The target was a GNAT acetyltransferase from Clostridium fungisolvens, possibly a single domain of the full protein: MSTDFYIMMDEDLFIKYATEIDESCFNLWGTSENFIRNGFGFCILKDNEFVSVCNTYYVKDGSAEIDIITLNNFRNQGFALMTCTVFTKYCMKHNINPIWDCDNGNKESKNLAKKIGLQSLRQTYLL

The starting design was a 72-residue minibinder: MEELLKMAKELVEGVWNGISLEEYTKKYSEFRKDKDKELDKLEKEGKYDEAEELASLVDQTFKDKLKELRNN

This is the structural model for those sequences.
């Protein structure tokens, strides 16, 4: 209900995500056009704000590394599982091999949050 | 612990096998209730390492099951 739908990342959503959530996406993809051409992702929005995003981290030789974020206010409500599931089903339908890297998906900011508060850190897990 | 991991695997299997959104949401709610109950208990007892280990293991079980289904 509050998350009326999930949608495939388009160029505008990628730019919004890279600007507001994870600027490393600009370094990784160079341009939004490159992401649209060579990558993909899915997101859930509520009131034009990101709830959960599951994007390719990189794509190489038919494999795609998964990168998942669920915003603090929406953690532990099943959103990460939903976006990850949609992403994975898309991979299967398109003969793309998703690669899960639990260490590369966590950045220095998450390690800092862990140091600040243990309760906060548990809310960064997918399930 | 064993029951919680089984529920996590069933969630993944359900989604992979085309479980309805309505049924998925119901099953996730039950799973989440059980997971949060265990985490809250451990945290209130000051067992923070055990709570983190539980959360990590559940998360890894989900990921492992997806990998298994994808590769078979």
């Amino acid at each position: 209900m509050s998350t009326d739908f999930y949608i495939m990342m388009d160029e505008d959503l990628f730019i919004k995500y890279a600007t507001e959530i994870d600027e490393s996406c600009f370094n990784l993809w160079g341009t939004s056009e490159n992401f649209i051409r060579n990558g993909f992702g899915f997101c859930i929005l509520k009131d034009n704000e990101f709830v959960s995003v599951c994007n390719t981290y990189y794509v190489k030789d038919g494999s795609a590394e998964i990168d998942i974020i669920t915003l603090n206010n929406f953690r532990n409500q099943g959103f990460a599982l939903m976006t990850c599931t949609v992403f994975t089903k898309y991979c299967m339908k398109h003969n793309i091999n998703p690669i899960w890297d639990c260490d590369n998906g966590n950045k220095e900011s998450k390690n800092l949050a862990k140091k600040i508060g243990l309760q906060s850190l548990r809310q960064t897990y997918l399930l | 612990m064993e029951e919680l991991l089984k529920m996590a695997k069933e969630l993944v299997e359900g989604v992979w096998n085309g479980i309805s959104l309505e049924e998925y949401t119901k099953k996730y709610s039950e799973f989440r209730k059980d997971k949060d109950k265990e985490l809250d208990k451990l945290e209130k007892e000051g067992k923070y390492d055990e709570a983190e280990e539980l959360a990590s293991l559940v998360d890894q079980t989900f990921k492992d099951k997806l990998k298994e289904l994808r590769n078979n």

The site combined a largely nonpolar helical face of the target, including L81, M82, T85, T88 and M92, with nearby P98 and W100 and two loop segments, N76 to G78 and T124 to L127. The binder met it with three helices: V15 and W16 came from the first, Y24, Y28 and R32 from the second, and V58, D59, F62, K63, L66 and R70 from the third. Every structure and every verdict on binding described here was computed, and none was measured. Each design was made from the current lead, initially the starting sequence, and compared with it.

E52G + R70D left predicted binding about the same. Both mutations lay in the binder's third helix, where position 52 had no steady target contact before or after. Arginine 70 had rested on target P98, whereas aspartate met target M92 in a shifted pose. One charged side chain had replaced another among nonpolar neighbors, and the starting design remained the lead.

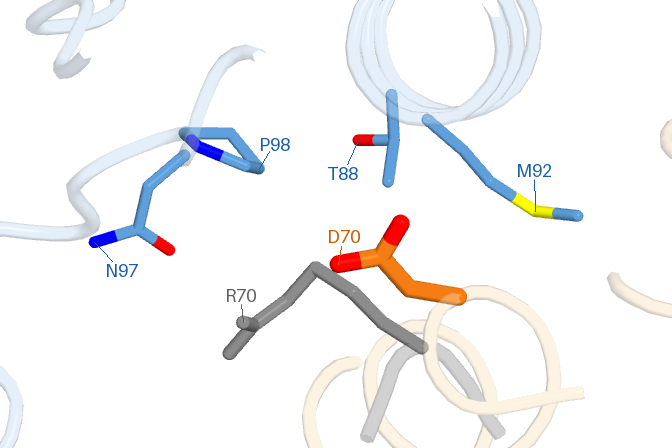
R70D near target T88, M92 and P98, with the old side chain gray, the new one orange and target residues blue. Dashes in these pictures mark polar contacts in a single prediction; the description keeps to bonds found in a majority of the models.

With D59N + F62L, the calculation again showed no clear preference, and neither mutation was kept. Asparagine 59 preserved the hydrogen bond to the backbone of target L126 but left Y125. The smaller leucine 62 held target L81 and met L127, giving up C84, W100 and L126. The pose shifted, bringing binder L39 and D40 to target R122, the latter in a salt bridge, which may have offset the losses.

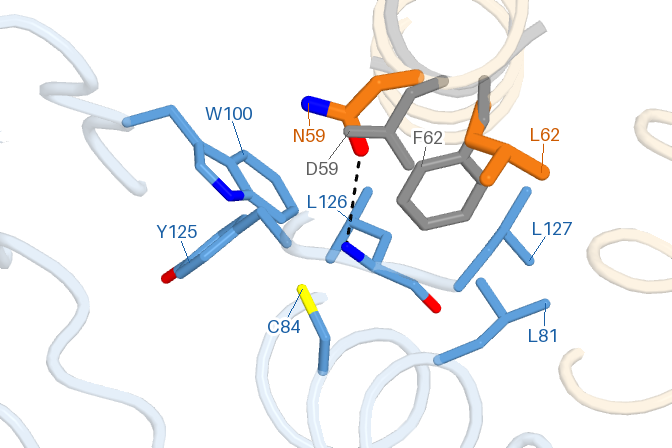
F62L and D59N with target L81, C84, W100 and Y125 to L127.

R70L was predicted to boost binding and became the current lead. Where arginine had lain against target P98 alone, leucine settled among T88, C91, M92 and P98 as the pose adjusted. This patch was mostly hydrophobic, and leucine could presumably cover it without the cost of pulling a charge out of water.

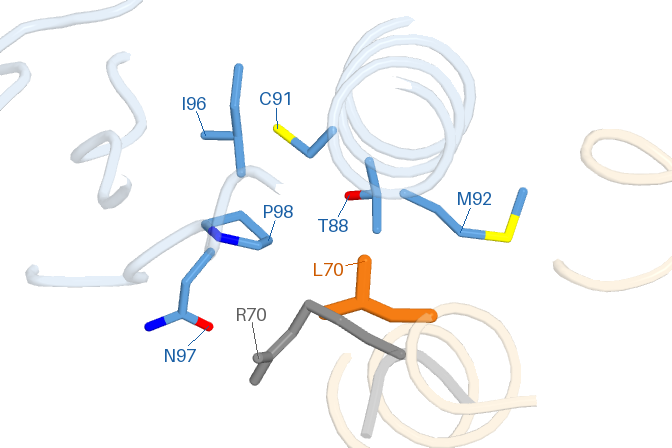
R70L amid target T88, C91, M92 and P98.

R32E + Y48L + L66S was strongly disfavored, with no reliable model of the complex. In the lead, binder R32 had hydrogen-bonded to target N76 and the R122 backbone, Y48 had touched target L118, and L66 had nestled against target T85, T88 and W100. A small, polar serine seemed ill suited to that last environment, but the charge reversal and the lost ring could also have contributed.

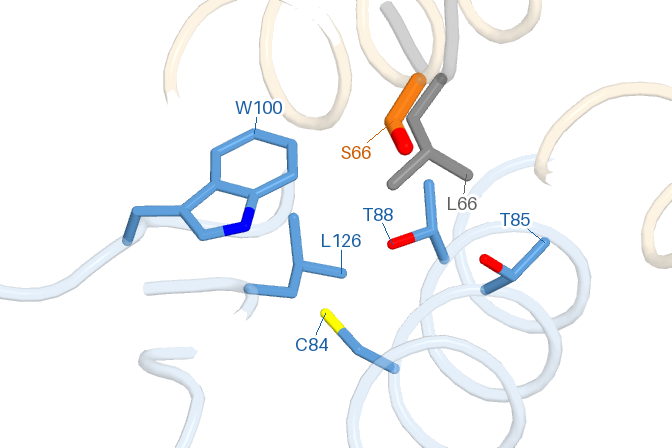
L66S beside target T85, T88 and W100.

L11F + V12A + S20A made a far poorer predicted binder, whose placement was uncertain. In the binder's first helix, V12 had leaned on target L81 and L11 had grazed it, while S20, in a loop, had no lasting contact. Enlarging one side chain and trimming its neighbor may have spoiled the fit around L81 or the binder's own packing.

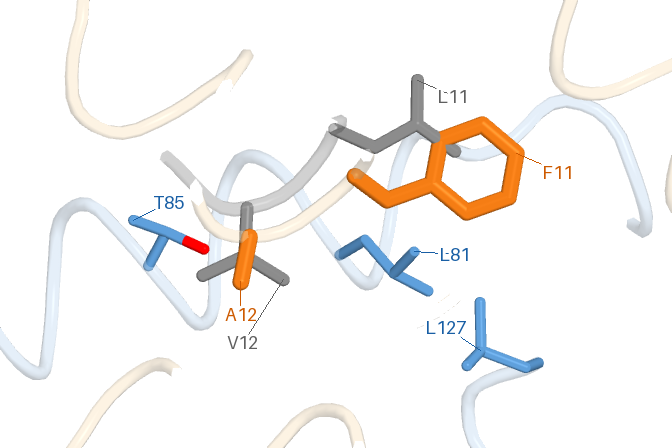
L11F and V12A near target L81, T85 and L127.

V15Y + W16H was predicted to diminish binding sharply, leaving no dependable pose. Binder V15 had fitted against target M82 and T85, and W16 had spread across T85, T88, K89 and M92, its backbone hydrogen-bonding to K89. Tyrosine may have been too bulky for the valine's space, and histidine too small and polar to replace the indole. Their effects could not be separated.

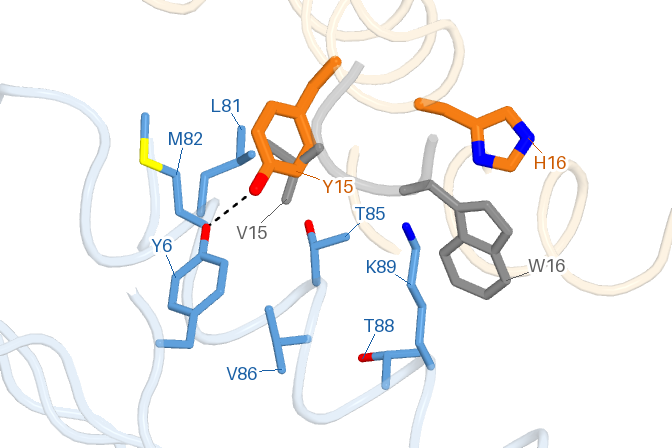
V15Y and W16H against target M82, T85, T88 and K89.

Y24N gave a poorer predicted binder. From the second helix, asparagine still hydrogen-bonded to the backbone of target G78 and touched M82, but no longer lay against G78 as the tyrosine had. Target L81 also traded its contact with binder V12 for one with V15. The hydrogen bond alone was apparently no substitute for a ring covering the exposed glycine.

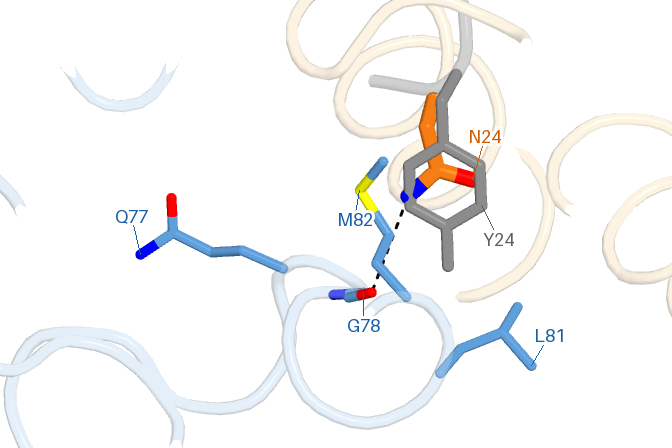
Y24N next to target G78, L81 and M82.

The calculation favored Y24F + E52D + L70M, and all three mutations passed into the lead. Phenylalanine 24 gave up the hydrogen bond to target G78 but covered G78, L81 and M82. Aspartate 52 only brushed target Y125, whereas glutamate had touched L121, and methionine 70 kept target T88, M92 and P98 without C91. Elsewhere, binder R32, A55 and V58 gained contacts with target Y125 or L127. The improvement could not be assigned to any one mutation.

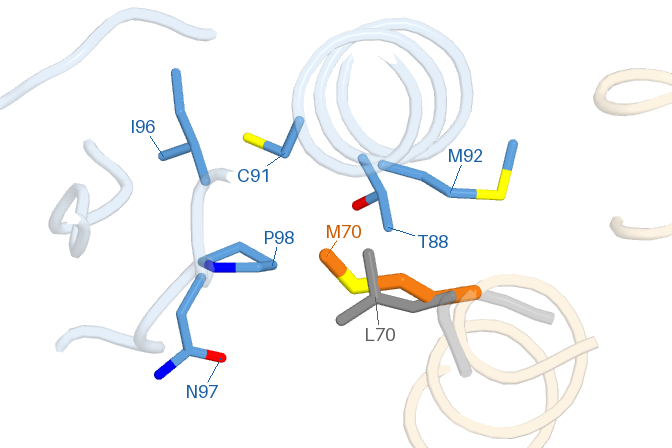
L70M among target T88, C91, M92 and P98.

F31H was a much poorer predicted binder, and no convincing complex emerged. Phenylalanine 31, in the second helix, had rested on target L127. The more polar histidine was probably a poor partner for leucine, though so large an effect from so modest a contact hinted that the ring also supported the binder's fold.

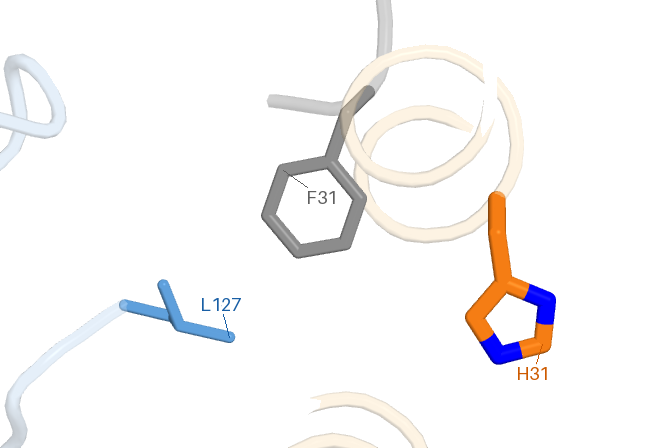
F31H and target L127, with the variant laid onto the earlier design's pose.

F62E was predicted to diminish binding. The binder's phenylalanine had reached target L81, C84, W100, L126 and L127; glutamate retained only L126 and L127, and binder D59 stopped packing against L126. Since leucine had been tolerated here alongside D59N, the likely problem was a carboxylate in hydrophobic surroundings, more than the missing ring.

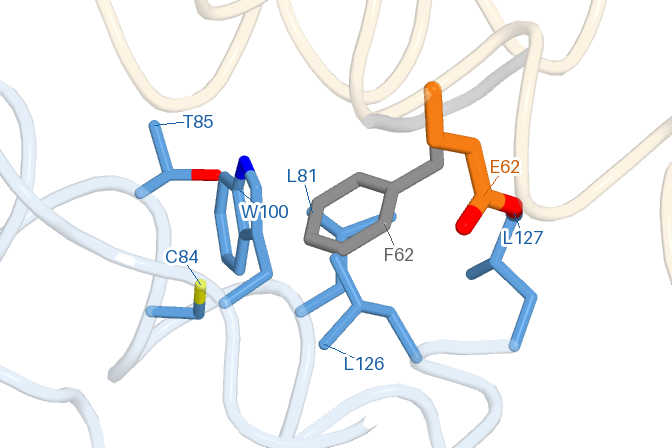
F62E facing target L81, C84, W100, L126 and L127.

The reversion F24Y yielded a better predicted binder and was carried forward. Tyrosine 24 left target L81 but restored the hydrogen bond to the G78 backbone while still covering G78 and M82. Binder R32 switched from the backbone of target L127 to that of N76, and K63 and K67 gained target L126 and W100, while K35 and A55 lost contacts. In this background the hydroxyl appeared useful, which suggested that the earlier gain with Y24F had come from the mutations accompanying it.

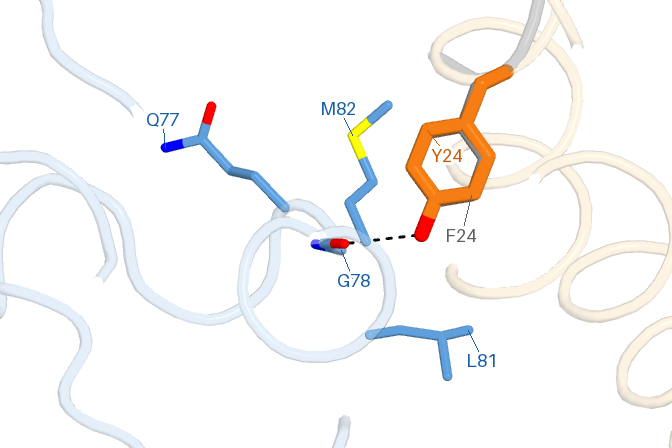
F24Y by target G78, L81 and M82, with the old binder laid onto the new pose.

L11Y + D52A + K63W was heavily disfavored and could not be placed with confidence. Binder L11 had only skimmed target L81, and D52 had no steady partner. K63, however, had stretched along target W100 and L126 and hydrogen-bonded to the T124 backbone. A rigid tryptophan might not have reproduced that combination of slender chain and polar tip, although the other mutations remained possible causes.

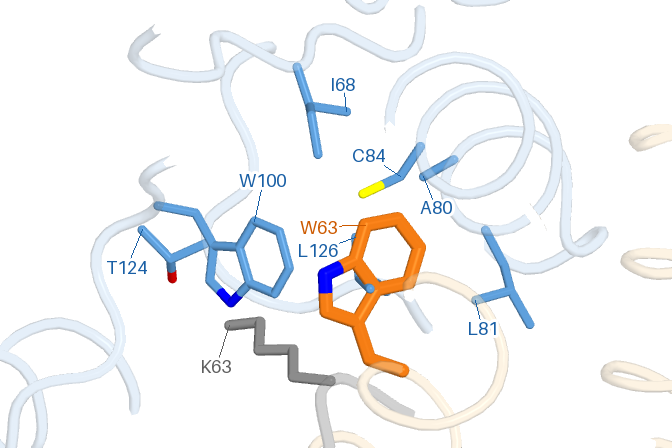
K63W near target W100, T124 and L126, with the variant laid onto the earlier design's pose.

D52K was predicted to diminish binding greatly. Neither side chain at position 52 touched the target consistently, and the loss of binder K67's contact with target W100 hardly explained the result. Repulsion from nearby target K114 was conceivable, given that acids and glycine had been tolerated here, but remained a conjecture.

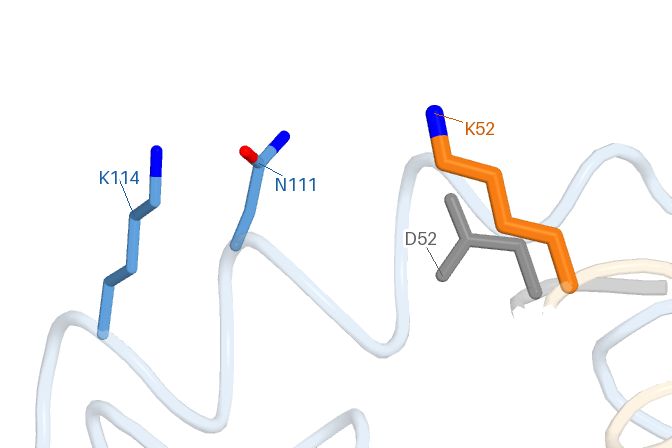
D52K with target N111 and K114.

A55M + D59L was disfavored by the calculation. Alanine 55 had lightly touched target Y125 and L127, and methionine pressed on L127 in a shifted pose. Leucine 59 met target L126 but lost the aspartate's hydrogen bond to its backbone and the contact with Y125; binder K63 also left L126. Added hydrophobic bulk apparently did not compensate for these losses.

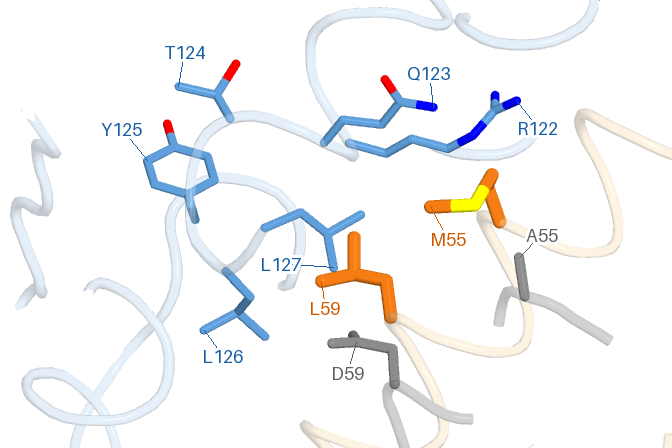
D59L and A55M along target T124 to L127.

D59M + M70F was a poorer predicted binder as well. Phenylalanine 70 touched the same target residues as methionine had: T88, C91, M92 and P98. Methionine 59 lay on target L126 and L127 without the backbone hydrogen bond, and binder K67 lost target W100. The missing bond was a plausible cause, consistent with the results for leucine and asparagine at 59, but none of these substitutions was tested alone.

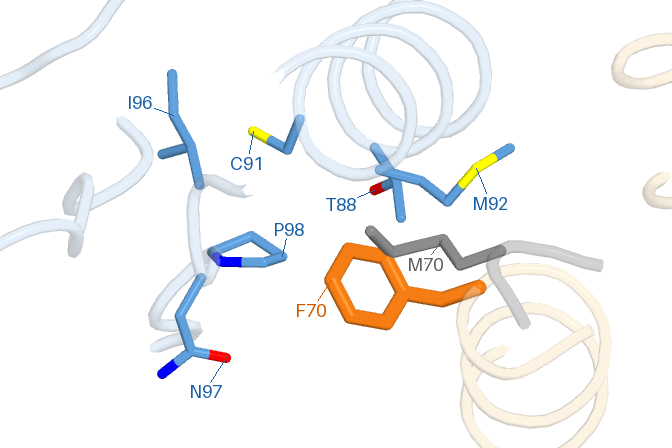
M70F against target T88, C91, M92 and P98.

Y24A was predicted to diminish binding severely, and the model lost any well-defined pose. A methyl group could supply neither the tyrosine's coverage of target G78 and M82 nor its hydrogen bond to the G78 backbone. Asparagine, which kept the bond, had suffered less, and phenylalanine had been workable, suggesting that both features helped and the ring mattered more.

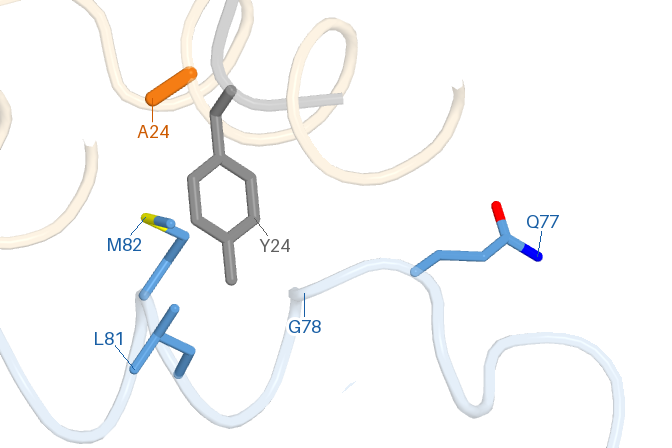
Y24A opposite target G78, L81 and M82.

S56N made no appreciable difference to predicted binding and was not retained. Serine 56, in the third helix, had scarcely reached target Y125, and asparagine formed a hydrogen bond with it. At the rim of an interface, such a bond may do little more than replace one with water.

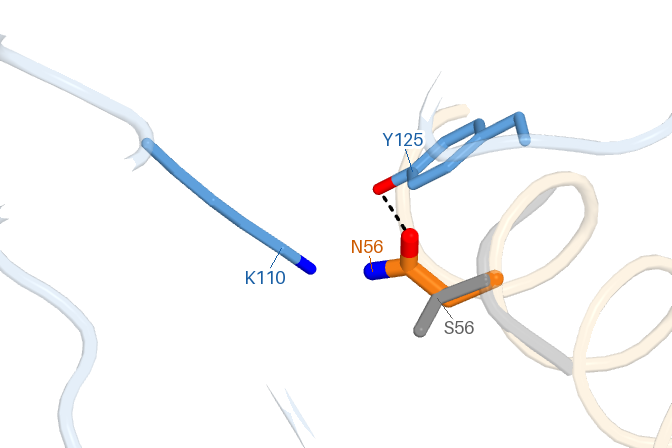
S56N beside target K110 and Y125.

W16F + D52Y produced a far poorer predicted binder. Phenylalanine 16 kept target T85, K89 and M92 and the backbone hydrogen bond, but fell short of T88. Tyrosine 52 found target K110 and L121, while binder R32 gave up its bond to the N76 backbone and joined L39 and D40 at target R122. The new contacts did not rescue the design, and either the smaller ring at 16 or the replacement at 52 could have been responsible.

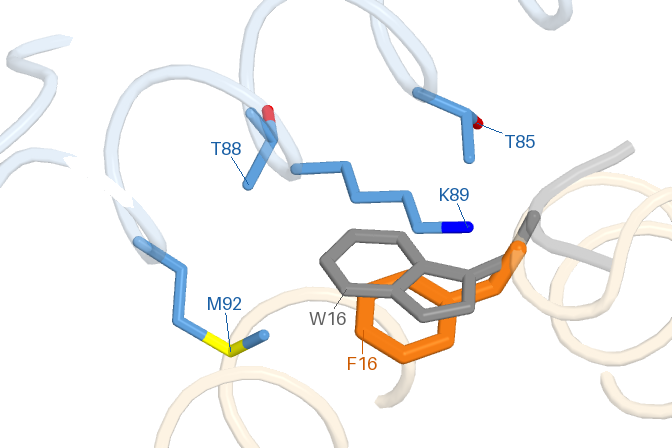
W16F over target T85, T88, K89 and M92.

Y24F + R32T was favored by the calculation, and both mutations were adopted. Phenylalanine 24 again exchanged the hydrogen bond to target G78 for contact with L81. Threonine 32 only grazed target N76, giving up the arginine's hydrogen bonds, while binder A55 and S56 settled onto target Y125. Tyrosine had outperformed phenylalanine when R32 was present, so the gain may have come from the shorter residue at 32 or from the pairing. The contacts did not settle the question.

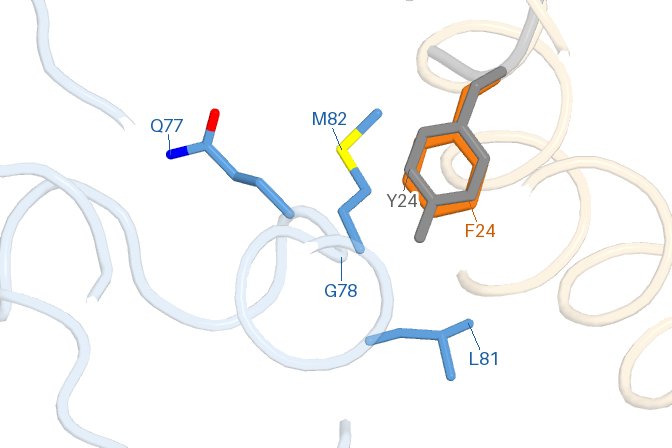
Y24F with target Q77, G78, L81 and M82.

This last design was the best overall and a far better predicted binder than the start, with a confidently modelled interface. It differed by Y24F + R32T + E52D + R70M: MEELLKMAKELVEGVWNGISLEEFTKKYSEFTKDKDKELDKLEKEGKYDEADELASLVDQTFKDKLKELMNN

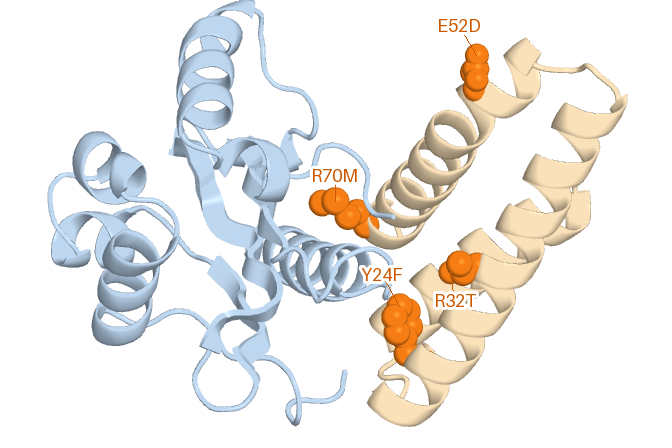
The final complex, with the target pale blue, the binder pale orange and side chains that differ from the start as orange spheres.

The predictions favored a continuous hydrophobic cover for the target's helical face. Binder V12, V15 and W16 lay along target L81 to M92, L21 met F5 and M82, and L66 met T85, T88 and W100. Position 24 needed an aromatic ring over target G78 and M82, either tyrosine or phenylalanine depending on the background, with Y28 alongside at Q77 and G78. Position 62 called for a nonpolar side chain between target L81 and L126 to L127, and position 70 for leucine or methionine against T88, C91, M92 and P98.

Along target T124 to L127, the favored designs kept polar partners for the backbone, with binder D59 bonding to L126 and K63 to T124. They also retained F31 and an acid at 52, whereas the hydrogen bonds of R32 proved dispensable. The predictions argued against a charge at 62, lysine at 52, histidine at 31 and small residues at 24. Less certainly, because these mutations came in groups, they also discouraged shrinking W16 or L66, adding bulk at 11, 15 or 63, and making position 59 hydrophobic.